# Designing a minibinder against a bacterial PIN domain nuclease

The target is a bacterial PIN domain nuclease.

Target sequence: MLLDSNIFIYAVLPQNDKLRNWLSKQDIAASDITRLEVLGYHQLNESDLELFQRLFAMCRIYPVTLSTIESAIQLRRQKKMTLGDSIIAATALENKESLATRNAKDFAWINGLKVIDPFTHV

Starting binder sequence: RSFFSWFLQLTAYFADEIKEAAGKGSEAVEKLIEAFEEAAKKAVKRLAKAAEEEEEEDEDEEEEYSEELLEEFLSFFLNLFRKYAERILAENQ

In silico complex, binder last:
Amino acid sequence: MLLDSNIFIYAVLPQNDKLRNWLSKQDIAASDITRLEVLGYHQLNESDLELFQRLFAMCRIYPVTLSTIESAIQLRRQKKMTLGDSIIAATALENKESLATRNAKDFAWINGLKVIDPFTHV
Amino acid sequence: RSFFSWFLQLTAYFADEIKEAAGKGSEAVEKLIEAFEEAAKKAVKRLAKAAEEEEEEDEDEEEEYSEELLEEFLSFFLNLFRKYAERILAENQ
């Protein structure tokens, strides 16, 4: 299951124990674009940086390849998408991963992509 | 020390040990996972006790890391660590 950046952020918040319980039953993964979004945030303090670095070190990480970019181009030609959304959707499709996001409607039009909102299970 | 700082250091130690143990086989890896679980459980108890004794003068935080919350975080991270260990073991085949 490929998580978007927001799901990683929510997963470490104390109040989201139900989200963590649900995630613990999944085989979680991330794209390198998600690593960029989370680790590259300019207001991230040093303890949170270390926390997320360790989380990503334990996850399956999918690189952003030339094939990923070609797939993301095709998606963006079909419907308005941010660069990040197009890359993460392309990554999920290429690797046959479900996509976990709070914005499931933004991806629901994509044929062959299973989209899950983890908060429907909490 | 906060639970996350201590837990991250423990996780880093055992992650390095898993890489070495994977060359020795799945039994060595499982022993390390058990050692990690045992060390983490003991630390959760110590951190929960320390939090009670300090009675934090936290400015606006009403959230306290109860033993139950720390155990829940531990369960989440242990699951991630098990998945990591499985991948490292598979890479040595």
């Amino acid at each position: 299951m490929l998580l978007d950046s927001n799901i990683f952020i929510y997963a470490v918040l104390p109040q989201n124990d139900k989200l963590r319980n649900w995630l613990s039953k999944q085989d979680i993964a991330a794209s390198d674009i998600t690593r960029l979004e989370v680790l590259g945030y300019h207001q991230l303090n040093e303890s949170d940086l270390e926390l997320f670095q360790r989380l990503f070190a334990m996850c399956r990480i999918y690189p952003v390849t030339l094939s990923t970019i070609e797939s993301a181009i095709q998606l963006r030609r079909q419907k308005k998408m941010t660069l990040g959304d197009s890359i993460i959707a392309a990554t999920a499709l290429e690797n046959k991963e479900s996509l976990a996001t709070r914005n499931a409607k933004d991806f629901a039009w994509i044929n062959g992509l299973k989209v899950i909102d983890p908060f429907t299970h909490v | 020390r906060s639970f996350f700082s201590w837990f991250l250091q423990l996780t880093a130690y055992f992650a390095d040990e898993i890489k070495e143990a994977a060359g020795k086989g799945s039994e060595a890896v499982e022993k390390l996972i058990e050692a990690f679980e045992e060390a983490a459980k003991k630390a959760v108890k110590r951190l929960a006790k320390a939090a009670e004794e300090e009675e934090e003068e936290d400015e606006d935080e009403e959230e306290e890391y109860s033993e139950e919350l720390l155990e829940e975080f531990l369960s989440f991270f242990l699951n991630l660590f098990r998945k990591y260990a499985e991948r490292i073991l598979a890479e040595n085949q």

All structures and binding effects described here are predicted by computation, and none has been measured.

## Helix 3 along the target surface

The first variant, Y65->F/E72->L/L80->F, is predicted to impair binding relative to the starting design. At the start, binder Y65 reaches from a loop to target P14, while on helix 3, E72 forms a salt bridge with target R20 and L80 rests against target I28 and M58. The variant cannot be placed reliably on the target, so the lost charge, lost hydroxyl and added bulk cannot be weighed separately. The starting design remains the current lead.

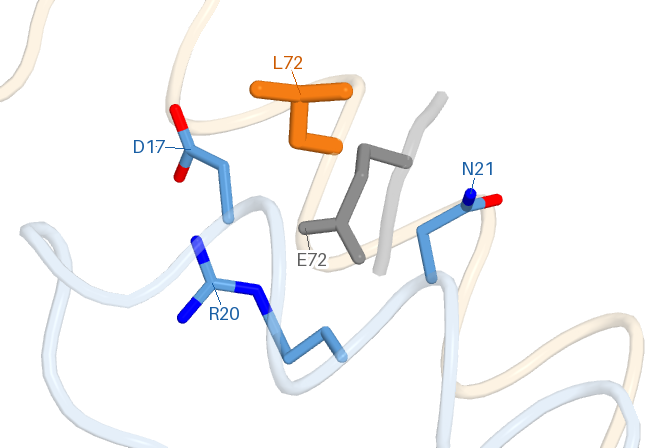
Binder E72->L beside target D17, R20 and N21, with the old side chain gray, the new one orange and target residues blue. These views use one predicted model apiece and draw its polar contacts as dashes; the text counts only contacts that most of the models share.

On its own, E72->S is expected to enhance affinity. The glutamate pairs with target R20 but also lies against target D17, another acid. Serine stays in contact with D17 and exchanges the salt bridge for a hydrogen bond to R20, plausibly satisfying the arginine without crowding two negative charges together. Binder F76 also gains contact with target A11 and I28, although binder E68 now sits near the like charge of D17. S72 is carried forward.

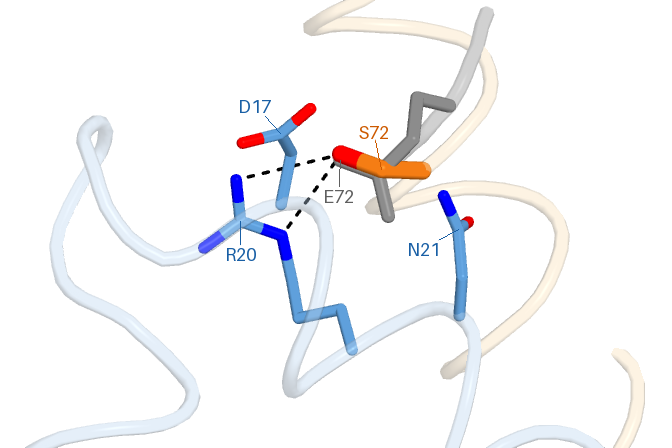
Binder E72->S with target D17, R20 and N21.

L80->K is predicted to impair binding severely. The leucine occupies a nonpolar patch formed by target I28 and M58. The lysine variant has no dependable bound model, but the likely difficulty is the cost of stripping water from a charged amine to bring it against these side chains. Leucine stays.

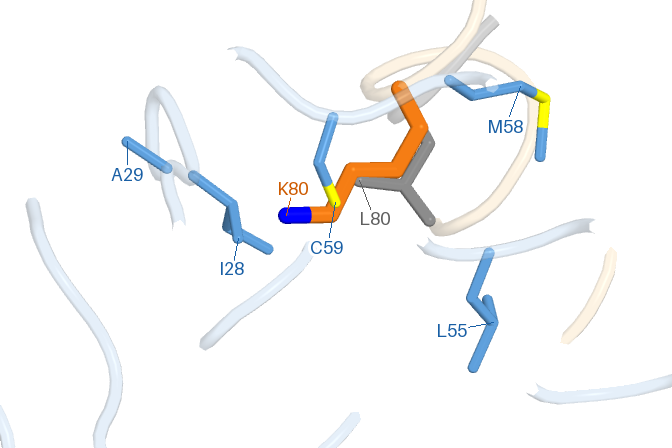
Binder L80->K, laid onto the earlier design's pose, near target I28, L55 and M58.

With R87->W, the design is far inferior by the score. Binder R87, toward the end of helix 3, hydrogen bonds to the backbone of target M58 and C59, despite lying near the positive charge of target R60. Where the variant would sit is uncertain. A rigid indole probably cannot reproduce the reach and hydrogen bonding of arginine, which is retained.

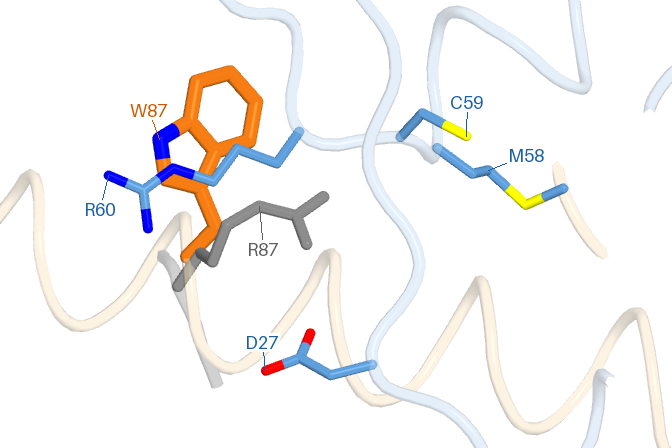
Binder R87->W with target D27, M58, C59 and R60.

The pair L69->Q/F76->W is expected to enhance affinity greatly. Glutamine preserves the leucine's contact with target P14 and adds a hydrogen bond to its backbone. At binder position 76, tryptophan keeps the phenylalanine's contacts with target A11, R20, L23 and L55, gives up I28, and reaches V12 and S24. Binder Y65 also returns to target P14. Both the new hydrogen bond and the broader ring could contribute, and their shares are unresolved. Q69 and W76 join S72 in the current lead.

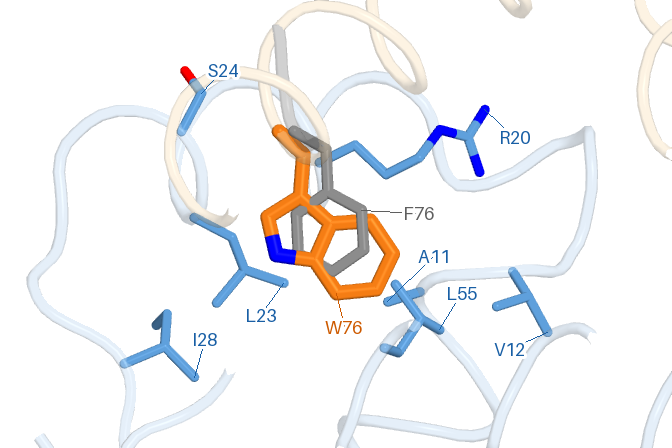
Binder F76->W among target A11, V12, R20, L23, S24, I28 and L55.

## Helices 1 and 3 and the surrounding scaffold

A12->G/S26->E/L47->K is expected to reduce affinity and is set aside. Binder position 12, on helix 1, only grazes target R54 as either alanine or glycine, and positions 26 and 47 on helix 2 have no lasting contact before or after. The contacts do not explain the loss, since binder F4 even gains contact with target L51, and binder T11 a hydrogen bond to R54. The binder's own fold may suffer, as glycine is a poor helix former.

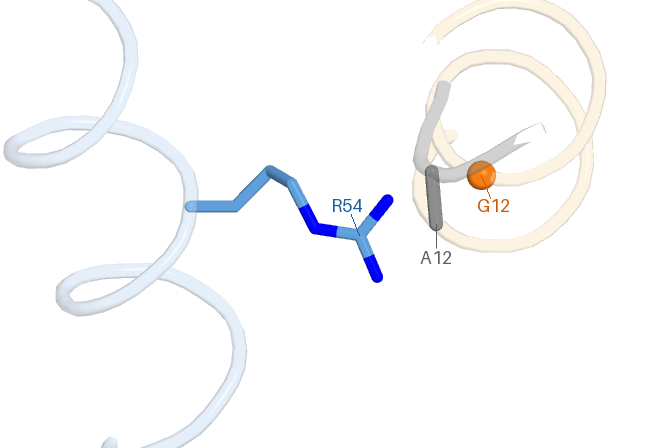
Binder A12->G near target R54.

L8->V/Q69->F/L80->R is far inferior to the current lead by the score. In the lead, binder L8 lies against target E50, L51 and R54, and binder Q69 bonds to the backbone of target P14. Valine has less reach, and a phenylalanine side chain cannot make that bond. Arginine brings charge toward target I28 and M58, echoing L80->K, but with three replacements and no trustworthy placement, the loss cannot be assigned to it alone.

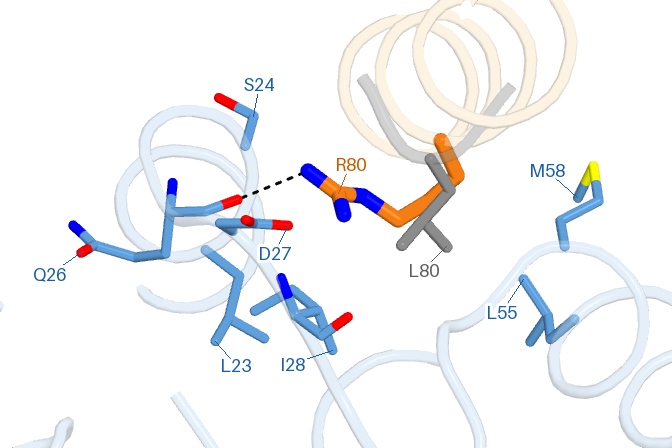
Binder L80->R with nearby target residues including D27, I28, L55 and M58.

Together, T11->M/S72->A are predicted to impair binding sharply. Methionine keeps the threonine's contact with target R54 and extends to target M58, while binder F77 and L80 both lose touch with M58. Alanine still meets target D17 but has no hydroxyl to bond with R20. The missing bond could be responsible, as could helix 1 displacing helix 3 from M58. Neither replacement is kept.

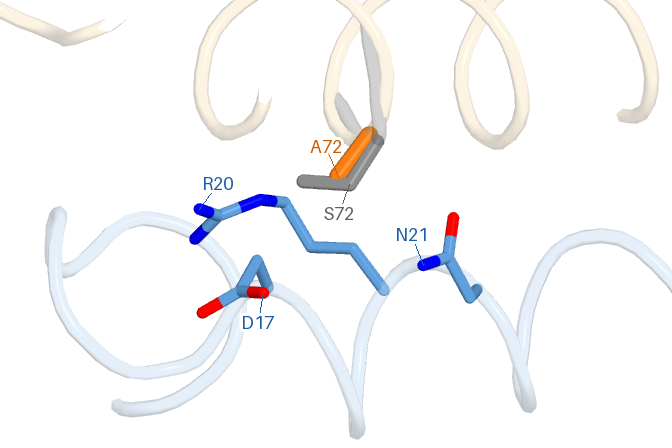
Binder S72->A with target D17, R20 and N21.

S72->M/R87->D is expected to reduce affinity greatly, and no convincing complex emerges. The replacements remove the serine that bonds to target R20 and the arginine that bonds to the backbone of target M58 and C59. Aspartate might seem a natural partner for target R60, but its short side chain cannot donate hydrogen bonds to backbone carbonyls. Any benefit from the reversed charge appears insufficient to rescue this pair.

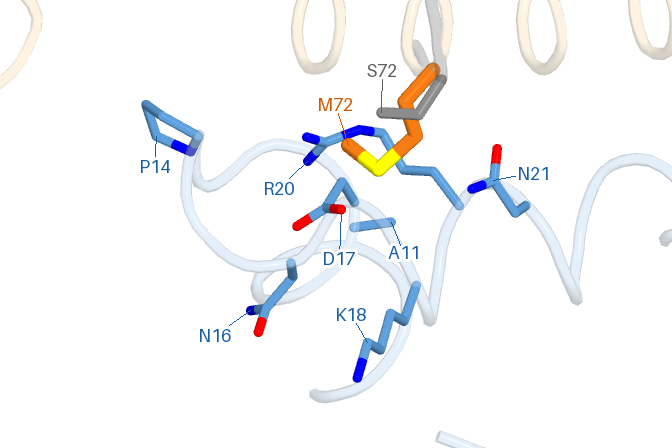
Binder S72->M, laid onto the earlier design's pose, near target P14, D17, R20 and N21.

Q9->R/E34->A/E62->D leaves predicted binding essentially unchanged. These binder positions lie on helix 1, helix 2 and a loop, respectively, and none engages the target consistently with either side chain. That probably explains why even changes of charge are tolerated here. The current lead stands without them.

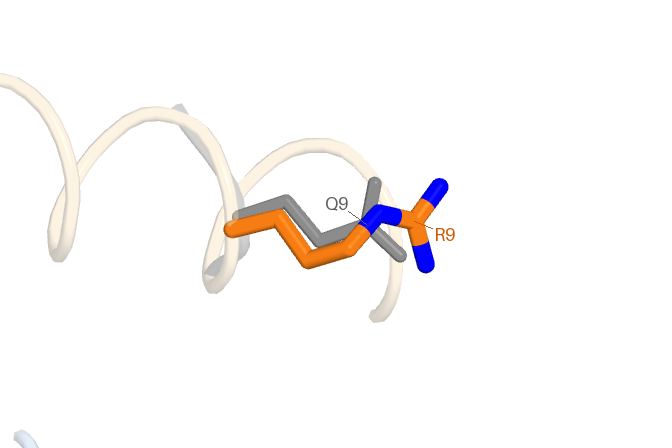
Binder Q9->R, with no target residue close enough to be drawn.

## The aromatic face of helix 3 and its polar edges

By the score, A35->D/Q69->S/F77->M is inferior to the current lead. Binder position 35 stays out of the interface. Serine at 69 retains the backbone hydrogen bond to target P14 but no longer nestles against the proline. Binder F77 spans target R54, L55 and M58, whereas methionine reaches only L55, and binder R87 loses its bond to target C59. Thinner packing along helix 3 is a reasonable explanation, though no replacement is isolated.

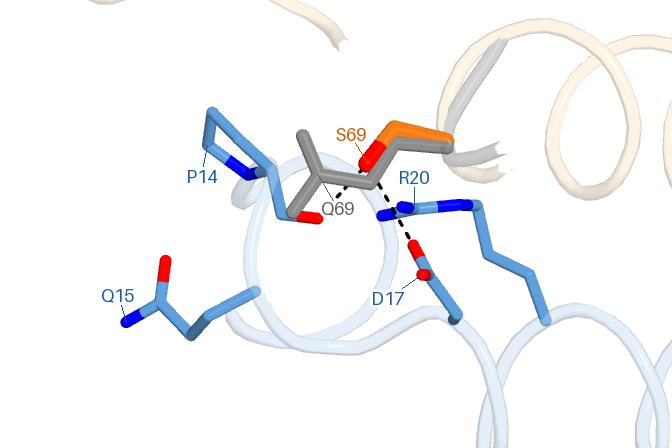
Binder Q69->S with target P14, Q15, D17 and R20.

The double replacement F73->L/F77->M is predicted to impair binding. Binder F73 touches target R20 and L51, and leucine holds only R20. Methionine at 77 again keeps target L55 while losing R54 and M58. Helix 1 makes new contacts, through F4 to target L51 and F7 to target L55 and M58, without making up the difference. This suggests that the breadth of the rings matters beyond their hydrophobicity, and both are retained.

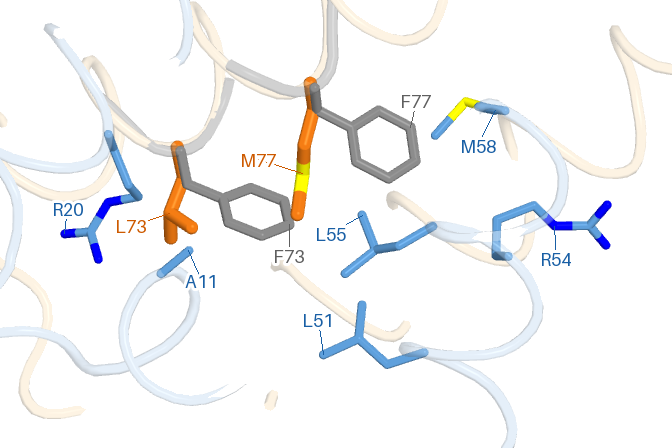
Binder F73->L and F77->M near target R20, L51, R54, L55 and M58.

For A12->G/S72->N/K83->N, the expected reduction in affinity is large. In the current lead, binder A12 is marginal to the interface, S72 bonds to target R20, and K83 lies against target D27. Asparagine can form hydrogen bonds, but its geometry may suit position 72 less well, and at 83 it removes a positive charge beside an acid. These are conjectures, because the variant's bound arrangement is unresolved and the glycine may also contribute.

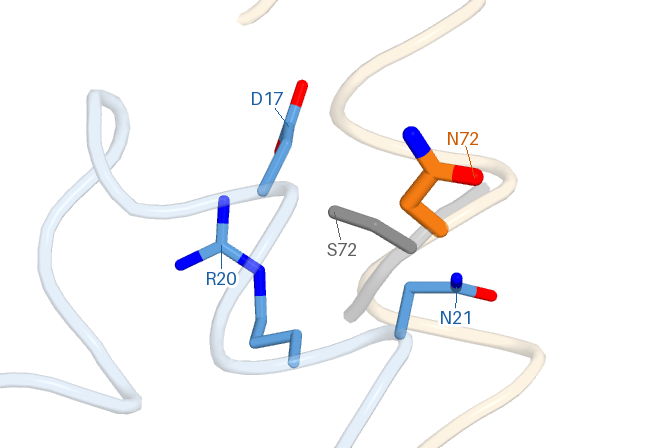
Binder S72->N with target D17, R20 and N21.

Y65->S/F73->H/L80->H is predicted to impair binding heavily. Binder Y65 covers target P14 and, in the current lead, bonds to the backbone of target V12, a reach that serine is unlikely to match. The histidines put polar rings where binder F73 meets target R20 and L51, and where binder L80 meets target I28 and M58. The new contacts cannot be modelled with confidence, but a loss of nonpolar surface would fit the earlier variants. The lead is unchanged.

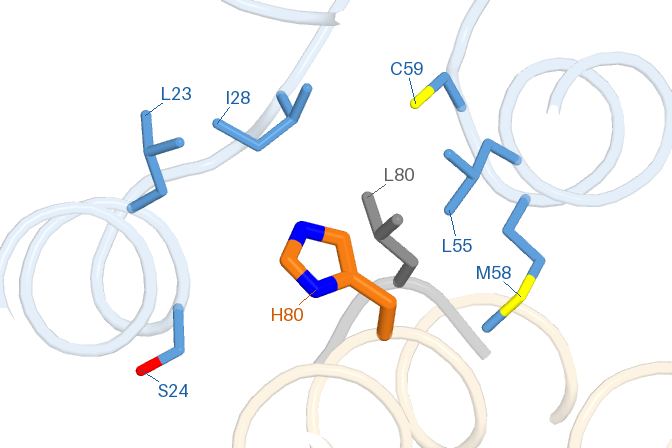
Binder L80->H with nearby target residues including L23, I28, L55 and M58.

## Along the target helix bearing L51 and M58

F4->L/L10->T/I18->A, all on helix 1, is superior by the score. Binder F4 has no persistent target contact in the current lead, whereas leucine settles against target S47 and L51. Binder F7 gains contact with L51 as binder L8 loses it, and binder T11 forms a hydrogen bond to target R54. Positions 10 and 18 remain outside the interface. A better fit of leucine is the most direct interpretation, but the other replacements could alter how the helix sits. All three are carried forward.

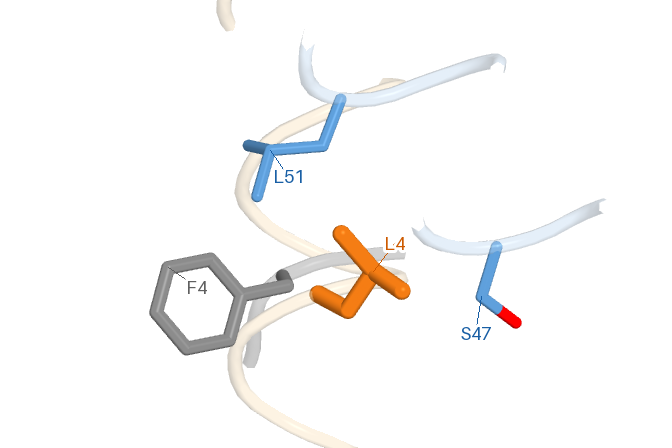
Binder F4->L with target S47 and L51.

E62->D/F73->L/Y84->M is expected to reduce affinity greatly. Binder position 62 still makes no regular contact, and methionine at 84 touches target M58 as the tyrosine does. Binder F73 now meets target V12, R20 and L51, of which leucine keeps only R20. Binder W76 also loses target S24 and binder F77 loses target M58, while helix 1 gains contacts with target L55 and M58. The pattern resembles the earlier F73->L variant and suggests a less well seated helix 3, although Y84->M may share responsibility.

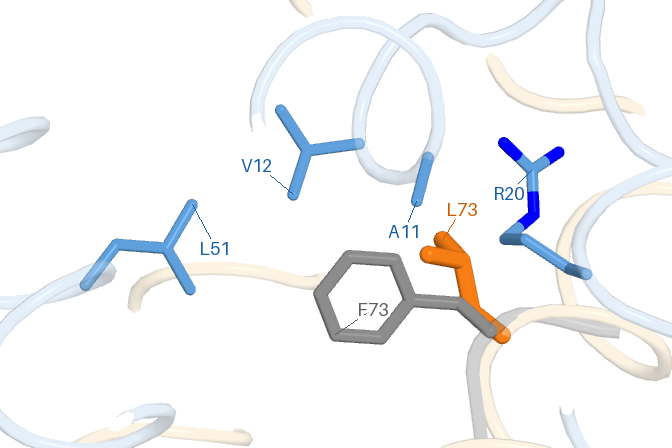
Binder F73->L with target A11, V12, R20 and L51.

## The interface as a whole

The best design carries F4->L/L10->T/I18->A/L69->Q/E72->S/F76->W. It is predicted to bind far better than the starting design, and its interface is modelled with confidence.

Final binder sequence: RSFLSWFLQTTAYFADEAKEAAGKGSEAVEKLIEAFEEAAKKAVKRLAKAAEEEEEEDEDEEEEYSEEQLESFLSWFLNLFRKYAERILAENQ

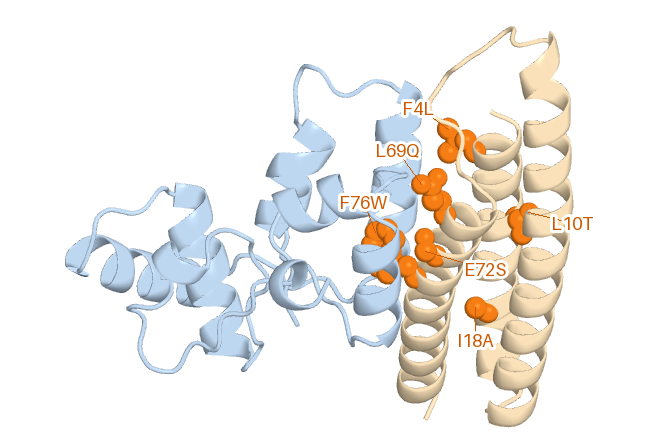
The whole final complex, with the target pale blue, the binder pale orange and side chains that differ from the start as orange spheres.

The predictions favor a broad aromatic face on binder helix 3. W76 covers the target surface around A11, V12, R20, L23 and L55, flanked by binder F73 toward target L51 and binder F77 toward target R54 and M58. Beside them, leucine at 80 suits target I28, and Y84 meets target M58. Helix 1 adds nonpolar contacts through L4, F7 and L8 along the target helix from S47 to R54, with a hydrogen bond from T11.

Around this core, the favored side chains make hydrogen bonds: a small, neutral serine at 72 to target R20, and Y65, Q69 and R87 to the target backbone, as does the untested N79. The clearest things to avoid, each predicted from a single replacement, are lysine at 80 and tryptophan in place of R87. Combined variants also argue, less directly, against other polar residues at 80, aliphatic side chains at 73 and 77, and giving up the serine at 72.